# Tuning an antibody against a DUF2591 domain-containing protein

How do you grip a surface that mixes aromatic rings, lysines and exposed backbone? That is the problem posed by this site on a DUF2591 domain-containing protein. Rings offer packing, lysines offer charge, and backbone offers hydrogen bonds, but one antibody Fv has to accommodate them together.

The target sequence: MDYSKLSDGEISVRLAYFLKPKYSATIHPHESTGANLSWNWFNTVQNTGYFPLRRAEELFPAMKKHRIGLTPSGKTVWQASHESGISSTHRNPLRAVAIVYLLLKESANVQDNPA

The starting Fv: VH: QVQLTESGPGLVAPSQSLSITCTVSGFSLTRNSVHWVRQPPGKGLEWLVVIWLNGKAKYNSALKSRLSISKDNSKSQVFLKMNSLQTDDTAMYYCARNTLMDYWGQGTTLTVSS VL: DIELTQSPATLSVTPGDSVSLSCRASQSVDHDLHWYQQKSHESPRLLIKYASTLMSGIPSRFSGSGSGTDFTLSINSVETEDFGMYFCQQTDDYPYTFGGGTKLEIK

This is the structural model for those sequences.
């Protein structure tokens, strides 16, 4: 999968599959850079916004658990990296971390039909 | 087509060293990890080690003092060495692609016998 | 090390029965739990990744559920080709341990 071609909203939905597994996730209807998480409470659907590429607290536990590092790269970008050699660069450091995280899961999850 | 093939000596005496090779095709060792897993006859599976894209490794701590792993990316080969073999190292040894182990080799049998 | 306990150890069934196999982890593994099938004299085969995602080419009678510490593999209407060993594996933390297995045998 080439994550560089995905929107922030698409990345956020993919992150929710792993980090918010008790929720259904779709691209947020009013803030397309994030996701909407939904679940049932009794007979009503509940919703909340999920913005892991803007809210560091949404992503930091995964970063810590998987020991994903961040370093400056050039003047305006950040490199995220993992001990396996997987890395990504982006102007938004949270997106760089997110892509390394998803690549780690993809290396653990090589398949012909991604969800 | 993805393939992994293990090759090794078959029969080894106690206290000797094992060298087994995993030869892969259909994927690159620069973009995929390789894991080793063993299975004693009639028993379950034991994860041994991973070699990552960059050649770094993570060993099962129970075996770390006796294991080493390396690879040659250009030859599509991964090499596992185990020292100080004992009879309870007798098992089928498998290599598998990536952490999810979506492709396995057919395995190679190691018998450690006096 | 994270210990995975599979139960029952052996499950004897008639083709057409529906069954559930249990895997319990000694600590939360989130949903980093995968299921493998191993038939006699064969390598293991990945059936289900991340607790519930069915691998391509695996029949839809297989399904998985659970998260945290309790996981279930279900087979709806067992076929004769399904008998063999079933192993769970966690990839939450090193070492990436396997369960002891459940033998599914045709009665």
């Amino acid at each position: 999968m080439d994550y560089s071609k995905l929107s922030d909203g698409e990345i956020s939905v993919r992150l929710a599959y792993f980090l918010k597994p008790k929720y259904s996730a779709t691209i947020h209807p009013h803030e397309s850079t994030g996701a909407n998480l939904s679940w049932n409470w009794f007979n009503t659907v509940q919703n909340t916004g999920y913005f892991p590429l803007r809210r560091a607290e949404e992503l930091f536990p995964a970063m810590k658990k998987h020991r994903i590092g961040l370093t400056p790269s050039g003047k305006t970008v950040w490199q995220a990296s993992h001990e396996s050699g997987i890395s990504s660069t982006h102007r938004n450091p949270l997106r760089a971390v997110a892509i390394v995280y998803l690549l780690l899961k993809e290396s653990a999850n090589v398949q012909d039909n991604p969800a | 087509q993805v393939q992994l093939t293990e090759s090794g000596p078959g029969l080894v005496a106690p206290s000797q060293s094992l060298s087994i090779t995993c030869t892969v095709s259909g994927f690159s060792l620069t973009r995929n990890s390789v894991h080793w897993v063993r299975q004693p006859p009639g028993k379950g599976l034991e994860w041994l080690v991973v070699i990552w894209l960059n050649g770094k490794a993570k060993y099962n701590s129970a075996l770390k003092s006796r294991l080493s792993i390396s690879k040659d990316n250009s030859k599509s080969q991964v090499f596992l060495k185990m020292n100080s073999l004992q009879t309870d190292d007798t098992a089928m040894y498998y290599c598998a692609r990536n952490t999810l182990m979506d492709y396995w080799g057919q395995g190679t049998t190691l018998t450690v016998s006096s | 090390d994270i210990e995975l306990t599979q139960s029952p150890a052996t499950l004897s069934v008639t083709p057409g029965d529906s069954v559930s196999l249990s895997c319990r982890a000694s600590q939360s593994v989130d949903h980093d739990l995968h299921w493998y099938q191993q038939k006699s004299h064969e390598s293991p085969r990945l059936l289900i990744k991340y607790a519930s995602t069915l691998m391509s080419g695996i029949p839809s009678r297989f399904s998985g559920s659970g998260s945290g510490t309790d996981f279930t593999l279900s087979i709806n209407s067992v076929e004769t080709e399904d008998f063999g060993m079933y192993f769970c594996q966690q990839t939450d933390d090193y070492p990436y341990t396997f369960g002891g297995g459940t033998k599914l045998e045709i009665k």

Every structure and outcome here is a computed prediction, with no assay behind it. Numbering runs sequentially along each chain. Antibody residues carry VH or VL, and unprefixed residues in the discussion belong to the target.

Initially, VH CDR-H2 lies against the target's Glu83 to Ile86, while VL meets Tyr17, Phe18, Pro21, Lys65 and Lys105. Each mutant is built on, and compared with, the current lead, the best design so far.

## VH p.Asn54His

True or false: VH p.Asn54His strengthens binding? False; predicted binding gets weaker. In CDR-H2, VH Asn54 hydrogen-bonds to the backbone of Glu83 and Ser84, whereas histidine engages only Gly85. The compact amide probably fits this turn better than a ring.

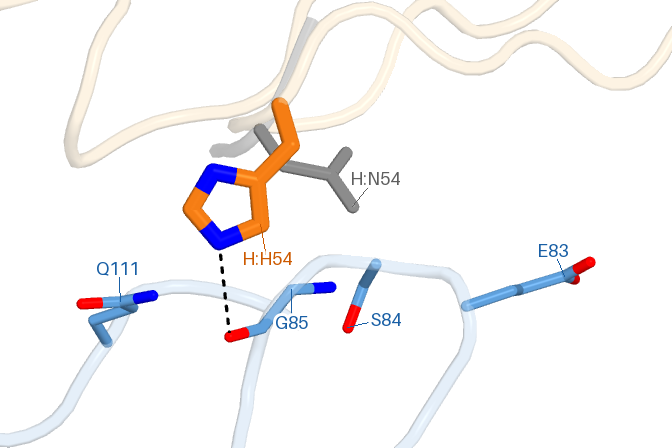
VH p.Asn54His near target Glu83, Ser84 and Gly85, with the old side chain gray, the new one orange and target residues blue. The close-ups each come from a single predicted structure, whose polar contacts are dashed; the discussion ignores those that don't recur across predictions.

## VL p.Asp32Tyr and p.Asp92Met

What do VL p.Asp32Tyr and p.Asp92Met do to binding? It is predicted to suffer badly. VL Asp32 in CDR-L1 forms a salt bridge with Lys105, and VL Asp92 in CDR-L3 with Lys65. With neutral replacements, the Fv finds no reliable placement. Lost charge pairing is a plausible cause, though neither mutation is tested alone.

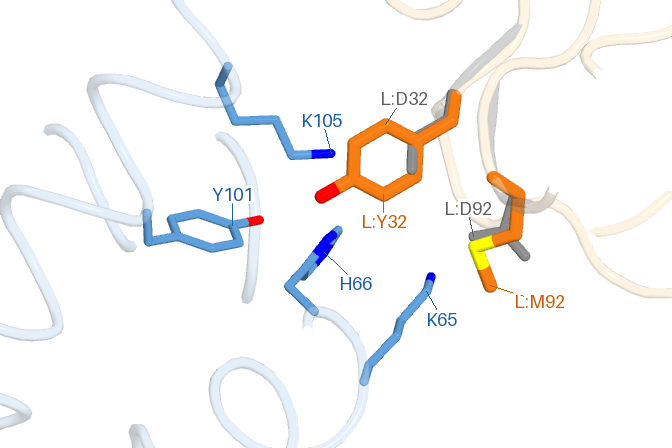
VL p.Asp32Tyr and p.Asp92Met, laid onto the earlier design's pose, near target Lys65 and Lys105.

## VH p.Thr99Arg and VL p.Asp30Met

Is the mutant with VH p.Thr99Arg and VL p.Asp30Met a poorer binder? No, it is predicted to be better, and becomes the current lead. In CDR-H3, threonine only grazes Ser107, while arginine reaches the backbone of Lys105 and rests against that residue despite their like charges. VL Met30 trades a salt bridge with Lys65 for nonpolar contact with Pro21. The Fv also shifts, bringing VL His31 onto Tyr17, so the credit cannot be divided.

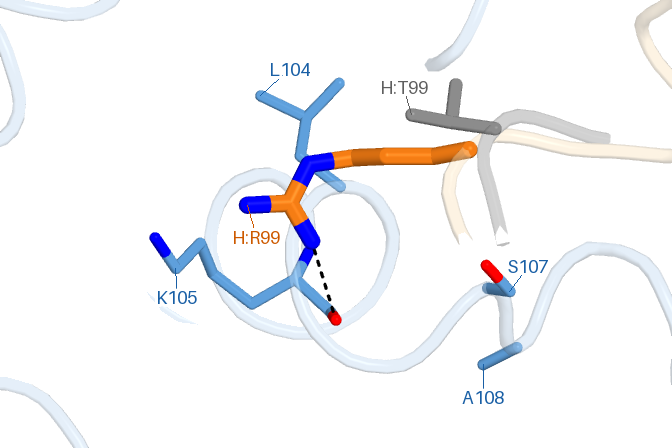
VH p.Thr99Arg near target Leu104, Lys105 and Ser107.

## VH p.Leu53Trp and p.Arg97Met

Can VH p.Leu53Trp with p.Arg97Met be called beneficial? No, the pair is detrimental in the model. VH Leu53 skims Ser84 and Ile86. Tryptophan hydrogen-bonds to the Ser84 backbone and covers Gly85, but neighbouring VH Asn54 loses contacts there, suggesting crowding. VH position 97 makes no lasting target contact either way, though it could matter indirectly.

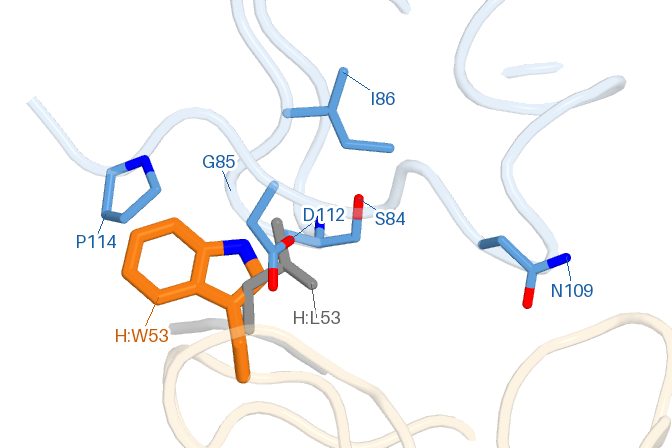
VH p.Leu53Trp near target Ser84, Gly85 and Ile86.

## VH p.Asn32Lys and VL p.Tyr50Ala

True or false: VH p.Asn32Lys with VL p.Tyr50Ala tightens binding? False; modelled binding weakens. VL Tyr50, in CDR-L2, lies against Tyr17 and Phe18 and hydrogen-bonds to the Lys105 backbone. Alanine contacts only Tyr17, and the Fv shifts. In CDR-H1, lysine gives up asparagine's faint contact with Asn109 and Val110. The missing ring is the likelier culprit, but the pairing leaves that open.

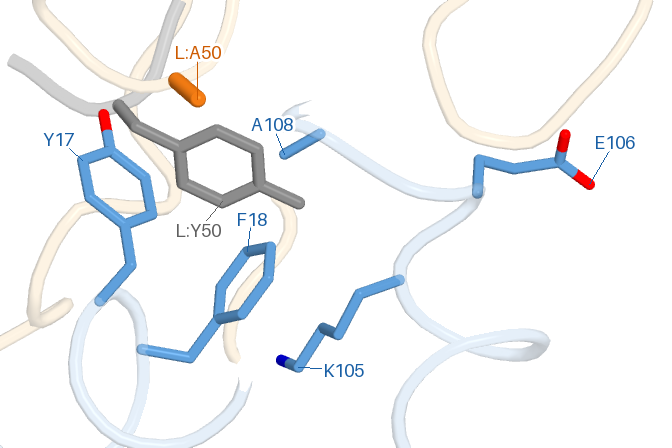
VL p.Tyr50Ala near target Tyr17, Phe18 and Lys105.

## VH p.Leu53Pro and VL p.His31Asp

How do VH p.Leu53Pro and VL p.His31Asp affect binding? Very unfavourably, by prediction, and no dependable complex emerges. VL His31 had nestled against Tyr17 and Phe18, hydrogen-bonding to the Tyr17 backbone. Aspartate lacks both ring and side-chain donor, while proline could distort CDR-H2 beside Ser84. Either might be responsible.

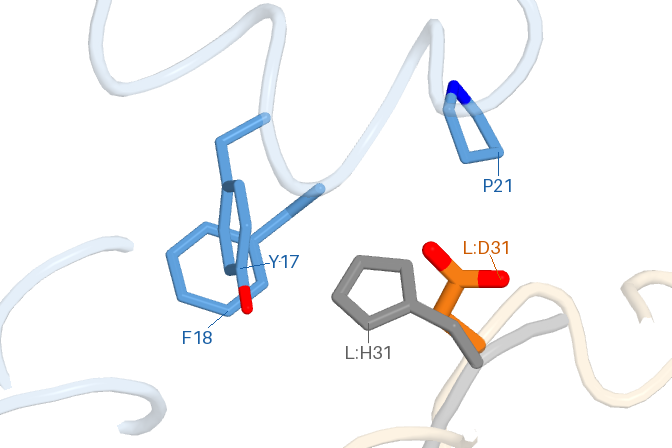
VL p.His31Asp near target Tyr17, Phe18 and Pro21.

## VH p.Leu53Phe

Does VH p.Leu53Phe make a poorer binder? No, a roughly equivalent one in the model, so the current lead stays. Phenylalanine spreads over Ser84, Gly85, Ile86 and Pro114, well beyond leucine's light touch. However, VH Asn54 loses its main-chain bond to Ser84 and VL His31 leaves Phe18, which may offset the gain.

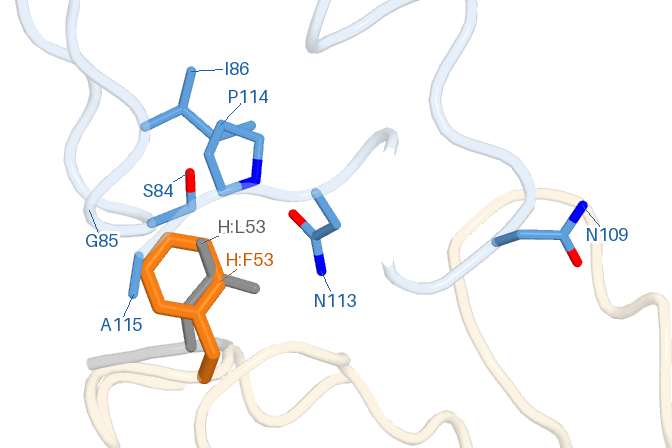
VH p.Leu53Phe near target Ser84, Gly85, Ile86 and Pro114.

## VH p.Asn32Trp and p.Trp52Lys

Are VH p.Asn32Trp and p.Trp52Lys helpful? No, they are predicted to be severely harmful, leaving no credible docking. VH Trp52 had laid its broad ring against Glu83 and Ser84, a surface that flexible lysine probably cannot replace. Tryptophan at VH position 32 might also crowd Asn109 and Val110, which asparagine merely brushed.

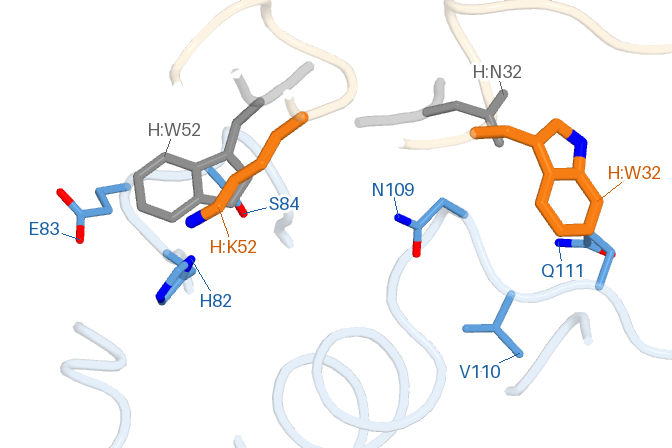
VH p.Asn32Trp and p.Trp52Lys near target Glu83, Ser84, Asn109 and Val110.

## VH p.Arg31Leu and VL p.Tyr50Gly

True or false: VH p.Arg31Leu with VL p.Tyr50Gly improves binding? False; computed binding declines. VH position 31 stays marginal, near Val110. Glycine at VL position 50 bonds to Tyr17 through its backbone but has no side chain to reach Phe18 or Lys105. The Fv shifts, and VL Thr53 loses its hydrogen bond to Tyr17.

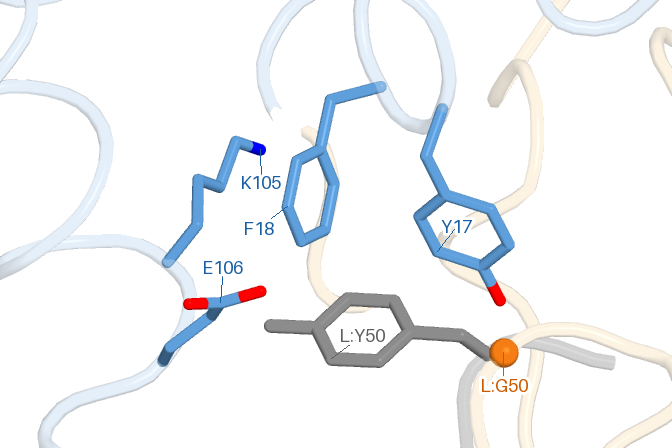
VL p.Tyr50Gly near target Tyr17, Phe18 and Lys105.

## VL p.Tyr50Ser

What is the effect of VL p.Tyr50Ser? Predicted binding suffers, and here the position is tested alone. Serine's backbone bonds to Tyr17, as does nearby VL Ser52, but tyrosine's ring packing and bond to Lys105 vanish. A hydroxyl seems insufficient without the ring that carries it across the site.

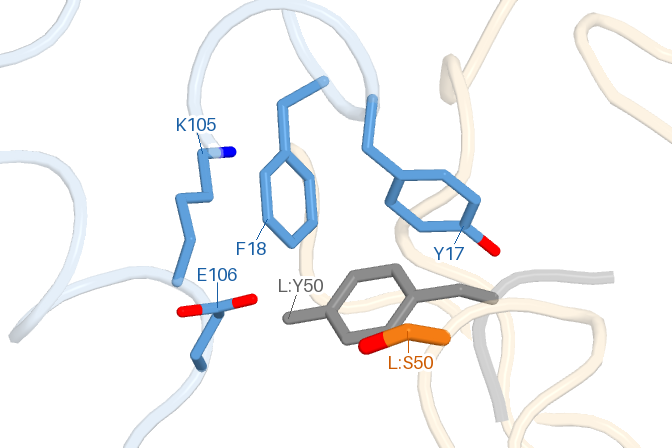
VL p.Tyr50Ser near target Tyr17, Phe18 and Lys105.

## VL p.Met30Trp and p.Tyr50Ile

Is the mutant with VL p.Met30Trp and p.Tyr50Ile a poorer binder? Yes, according to the model. Tryptophan adds Leu19 to methionine's contact with Pro21. Isoleucine keeps the packing on Tyr17 and Phe18 but cannot hydrogen-bond to Lys105, and VL Thr53 releases Tyr17. Nonpolar bulk may do only part of tyrosine's job.

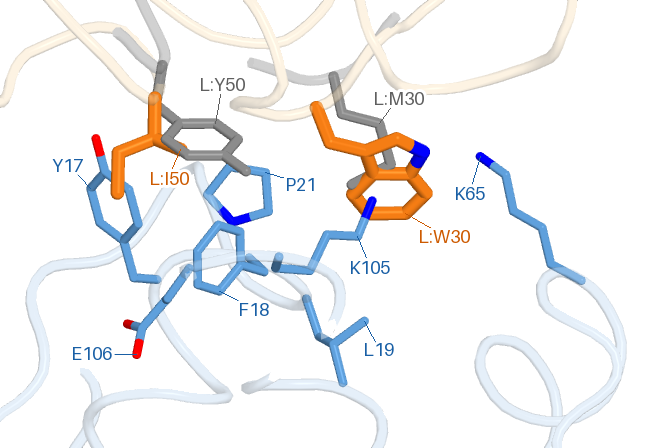
VL p.Met30Trp and p.Tyr50Ile near target Tyr17, Phe18, Leu19, Pro21 and Lys105.

## VL p.His31Trp and p.Tyr50Leu

Do VL p.His31Trp and p.Tyr50Leu benefit engagement? No, predicted binding falls sharply. Tryptophan touches Tyr17 and Pro21 but loses histidine's Phe18 contact and bond to the Tyr17 backbone. Leucine, like isoleucine, meets the aromatic rings and misses Lys105. A new salt bridge from VL Asp92 to Lys105 apparently cannot offset these losses.

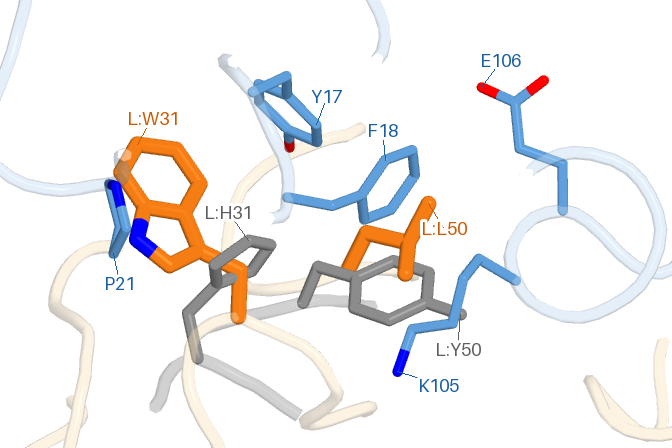
VL p.His31Trp and p.Tyr50Leu near target Tyr17, Phe18, Pro21 and Lys105.

## VH p.Lys56Ala and p.Asn98Asp

True or false: VH p.Lys56Ala with p.Asn98Asp strengthens binding? False; the model has it weakening. In CDR-H3, aspartate loosens asparagine's contact with Ser107. VH position 56 remains at the fringe of Glu83, while VH Asn54 loses a bond to the Ser84 backbone. Both mutations make VH more negative, which may be unwelcome near Glu83 and Glu106.

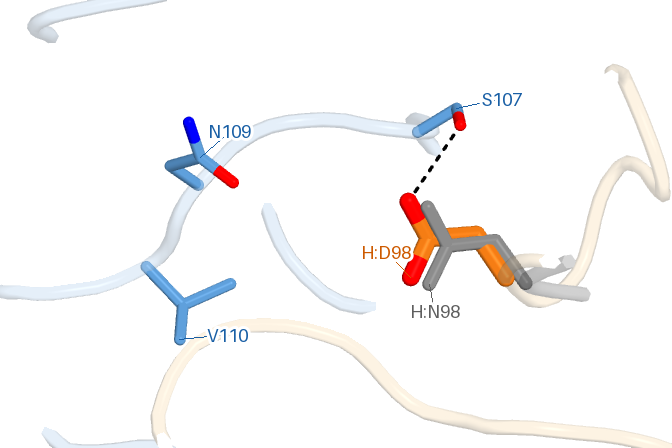
VH p.Asn98Asp near target Ser107, Asn109 and Val110.

## VH p.Asn32His and p.Leu100Phe

How do VH p.Asn32His and p.Leu100Phe change binding? Hardly at all in the prediction, and neither is kept. Histidine stays peripheral, now near Ser107. Phenylalanine leans on Glu106 where leucine grazed Ser107, but VH Arg99 lets go of Lys105. Gains and losses seem to cancel.

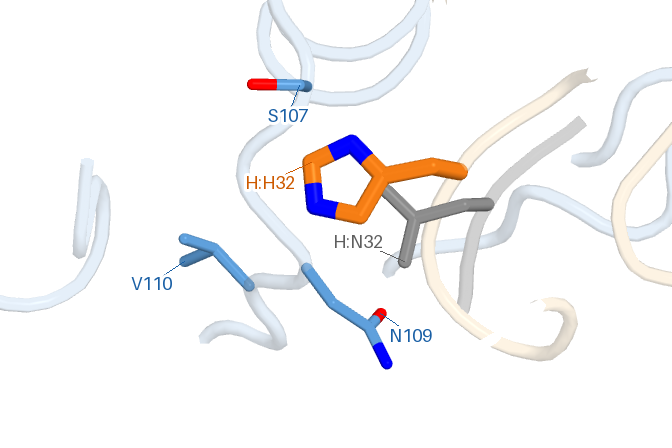
VH p.Asn32His near target Ser107, Asn109 and Val110.

## VL p.His31Arg

Does VL p.His31Arg give a poorer binder? No, a far better one by prediction, and it becomes the current lead. Arginine keeps histidine's hydrogen bond to the Tyr17 backbone and packs along Tyr17 and Pro21 instead of Tyr17 and Phe18. VL Met30 gains Leu19, and framework VL Ser67 meets Pro21. A long side chain with a flat, hydrogen-donating tip plausibly suits this patch, though the contacts only partly explain so large a gain.

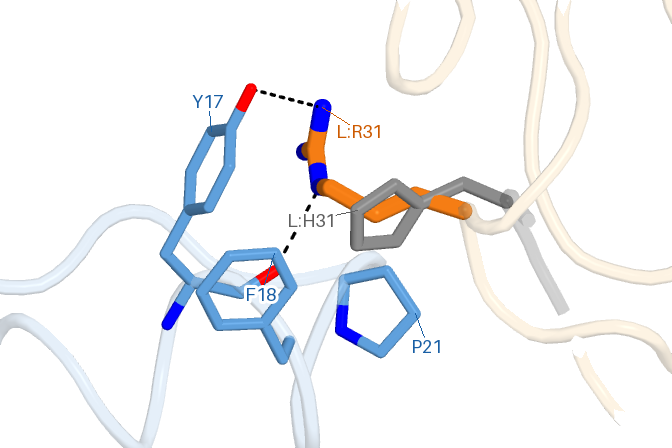
VL p.His31Arg near target Tyr17, Phe18 and Pro21.

## VH p.Leu53Phe and p.Arg99His

Can VH p.Leu53Phe with p.Arg99His be regarded as beneficial? Yes, modelled binding improves, and both are carried forward. Leucine, by now against Asn109 and Val110, gives way to a ring spanning Ser84 to Ile86, Asn109 and Gln111. Arginine had bonded to the Leu104 backbone with its charge near Lys105. Histidine, usually neutral, packs against Lys105 and Glu106 and bonds to the Glu106 backbone. Relieved repulsion may help, but phenylalanine, though neutral earlier, could contribute in this new background.

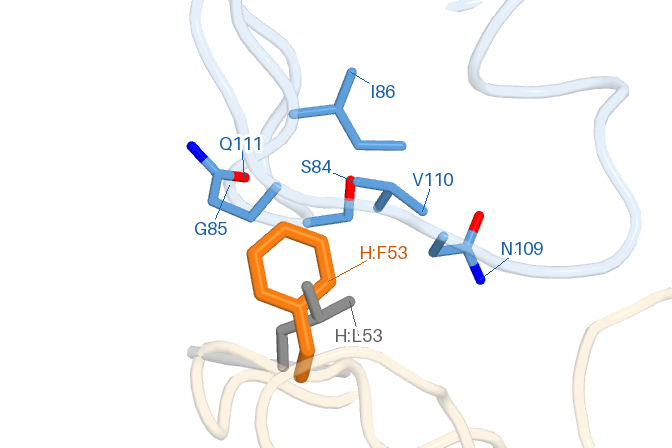
VH p.Leu53Phe near target Ser84, Gly85, Ile86, Asn109 and Gln111.

## VH p.Phe53Trp and VL p.Arg31Lys

True or false: VH p.Phe53Trp with VL p.Arg31Lys enhances binding? False; predicted binding drops. Tryptophan bonds to the Ser84 backbone but keeps only Gly85 from phenylalanine's packing. In the current lead, VL Arg31 also touches Phe18 and bonds to both backbone and side chain of Tyr17. Lysine loses these, retaining just the packing on Tyr17 and Pro21, so charge alone may not suffice.

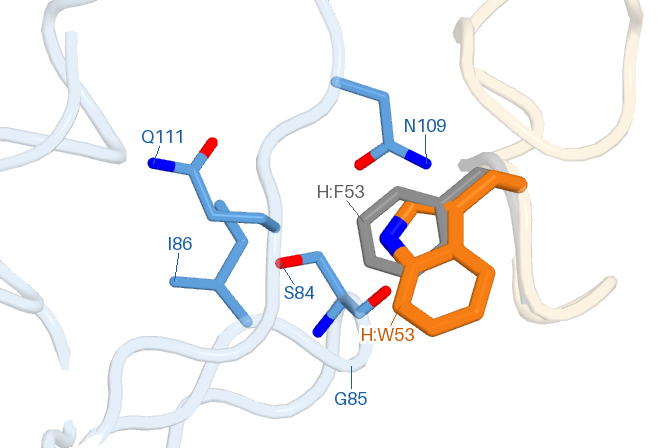
VH p.Phe53Trp near target Ser84, Gly85, Ile86, Asn109 and Gln111.

## VH p.Arg31Lys

What does VH p.Arg31Lys do to binding? It is essentially unaltered in the model, and the current lead stands. Arginine skirts Asn109 and Val110, while lysine makes a backbone-to-backbone bond with Asn109. Neither side chain appears to do much at this edge.

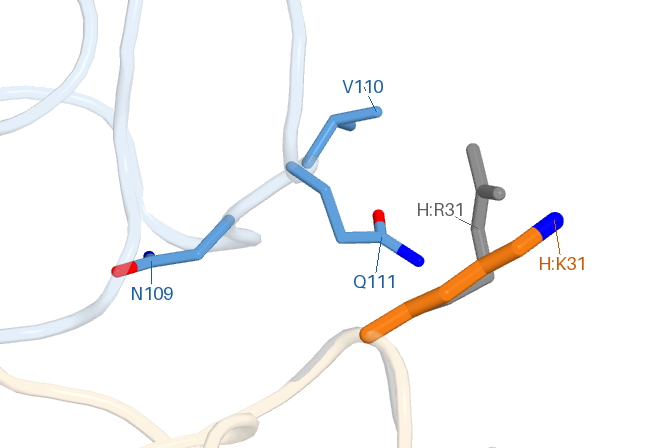
VH p.Arg31Lys near target Asn109, Val110 and Gln111.

## What this target wants

The best design combines VH p.Leu53Phe and p.Thr99His with VL p.Asp30Met and p.His31Arg. It is predicted to bind far better than the starting Fv, with a confidently modelled interface.

Its sequences: VH: QVQLTESGPGLVAPSQSLSITCTVSGFSLTRNSVHWVRQPPGKGLEWLVVIWFNGKAKYNSALKSRLSISKDNSKSQVFLKMNSLQTDDTAMYYCARNHLMDYWGQGTTLTVSS VL: DIELTQSPATLSVTPGDSVSLSCRASQSVMRDLHWYQQKSHESPRLLIKYASTLMSGIPSRFSGSGSGTDFTLSINSVETEDFGMYFCQQTDDYPYTFGGGTKLEIK

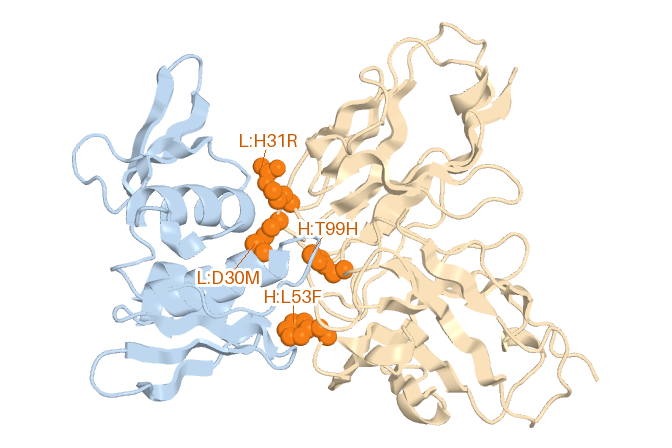
The whole final complex, with the target pale blue, the Fv pale orange and side chains that differ from the start as orange spheres.

Around the target's Tyr17 and Phe18, the predictions favour side chains that both pack and donate hydrogen bonds. VL Arg31 and VL Tyr50 have the clearest support, since each position is tested alone. Nonpolar VL Met30 sits beside Leu19, and acidic VL Asp32 and VL Asp92 pair with Lys105 and Lys65.

Along His82 to Ile86, the favoured arrangement is aromatic VH Trp52 and VH Phe53 followed by the small amide of VH Asn54. Near Lys105 to Ser107, it is polar VH Asn98 and VH His99, which bond to target backbone.

The predictions argue against replacing VL Tyr50 with small or aliphatic residues, or VH Asn54 with histidine. With less certainty, because the mutations come in pairs, they also discourage neutralising VL Asp32 and VL Asp92 together, removing VH Trp52, putting tryptophan or proline at VH position 53, and putting aspartate, tryptophan or lysine at VL position 31.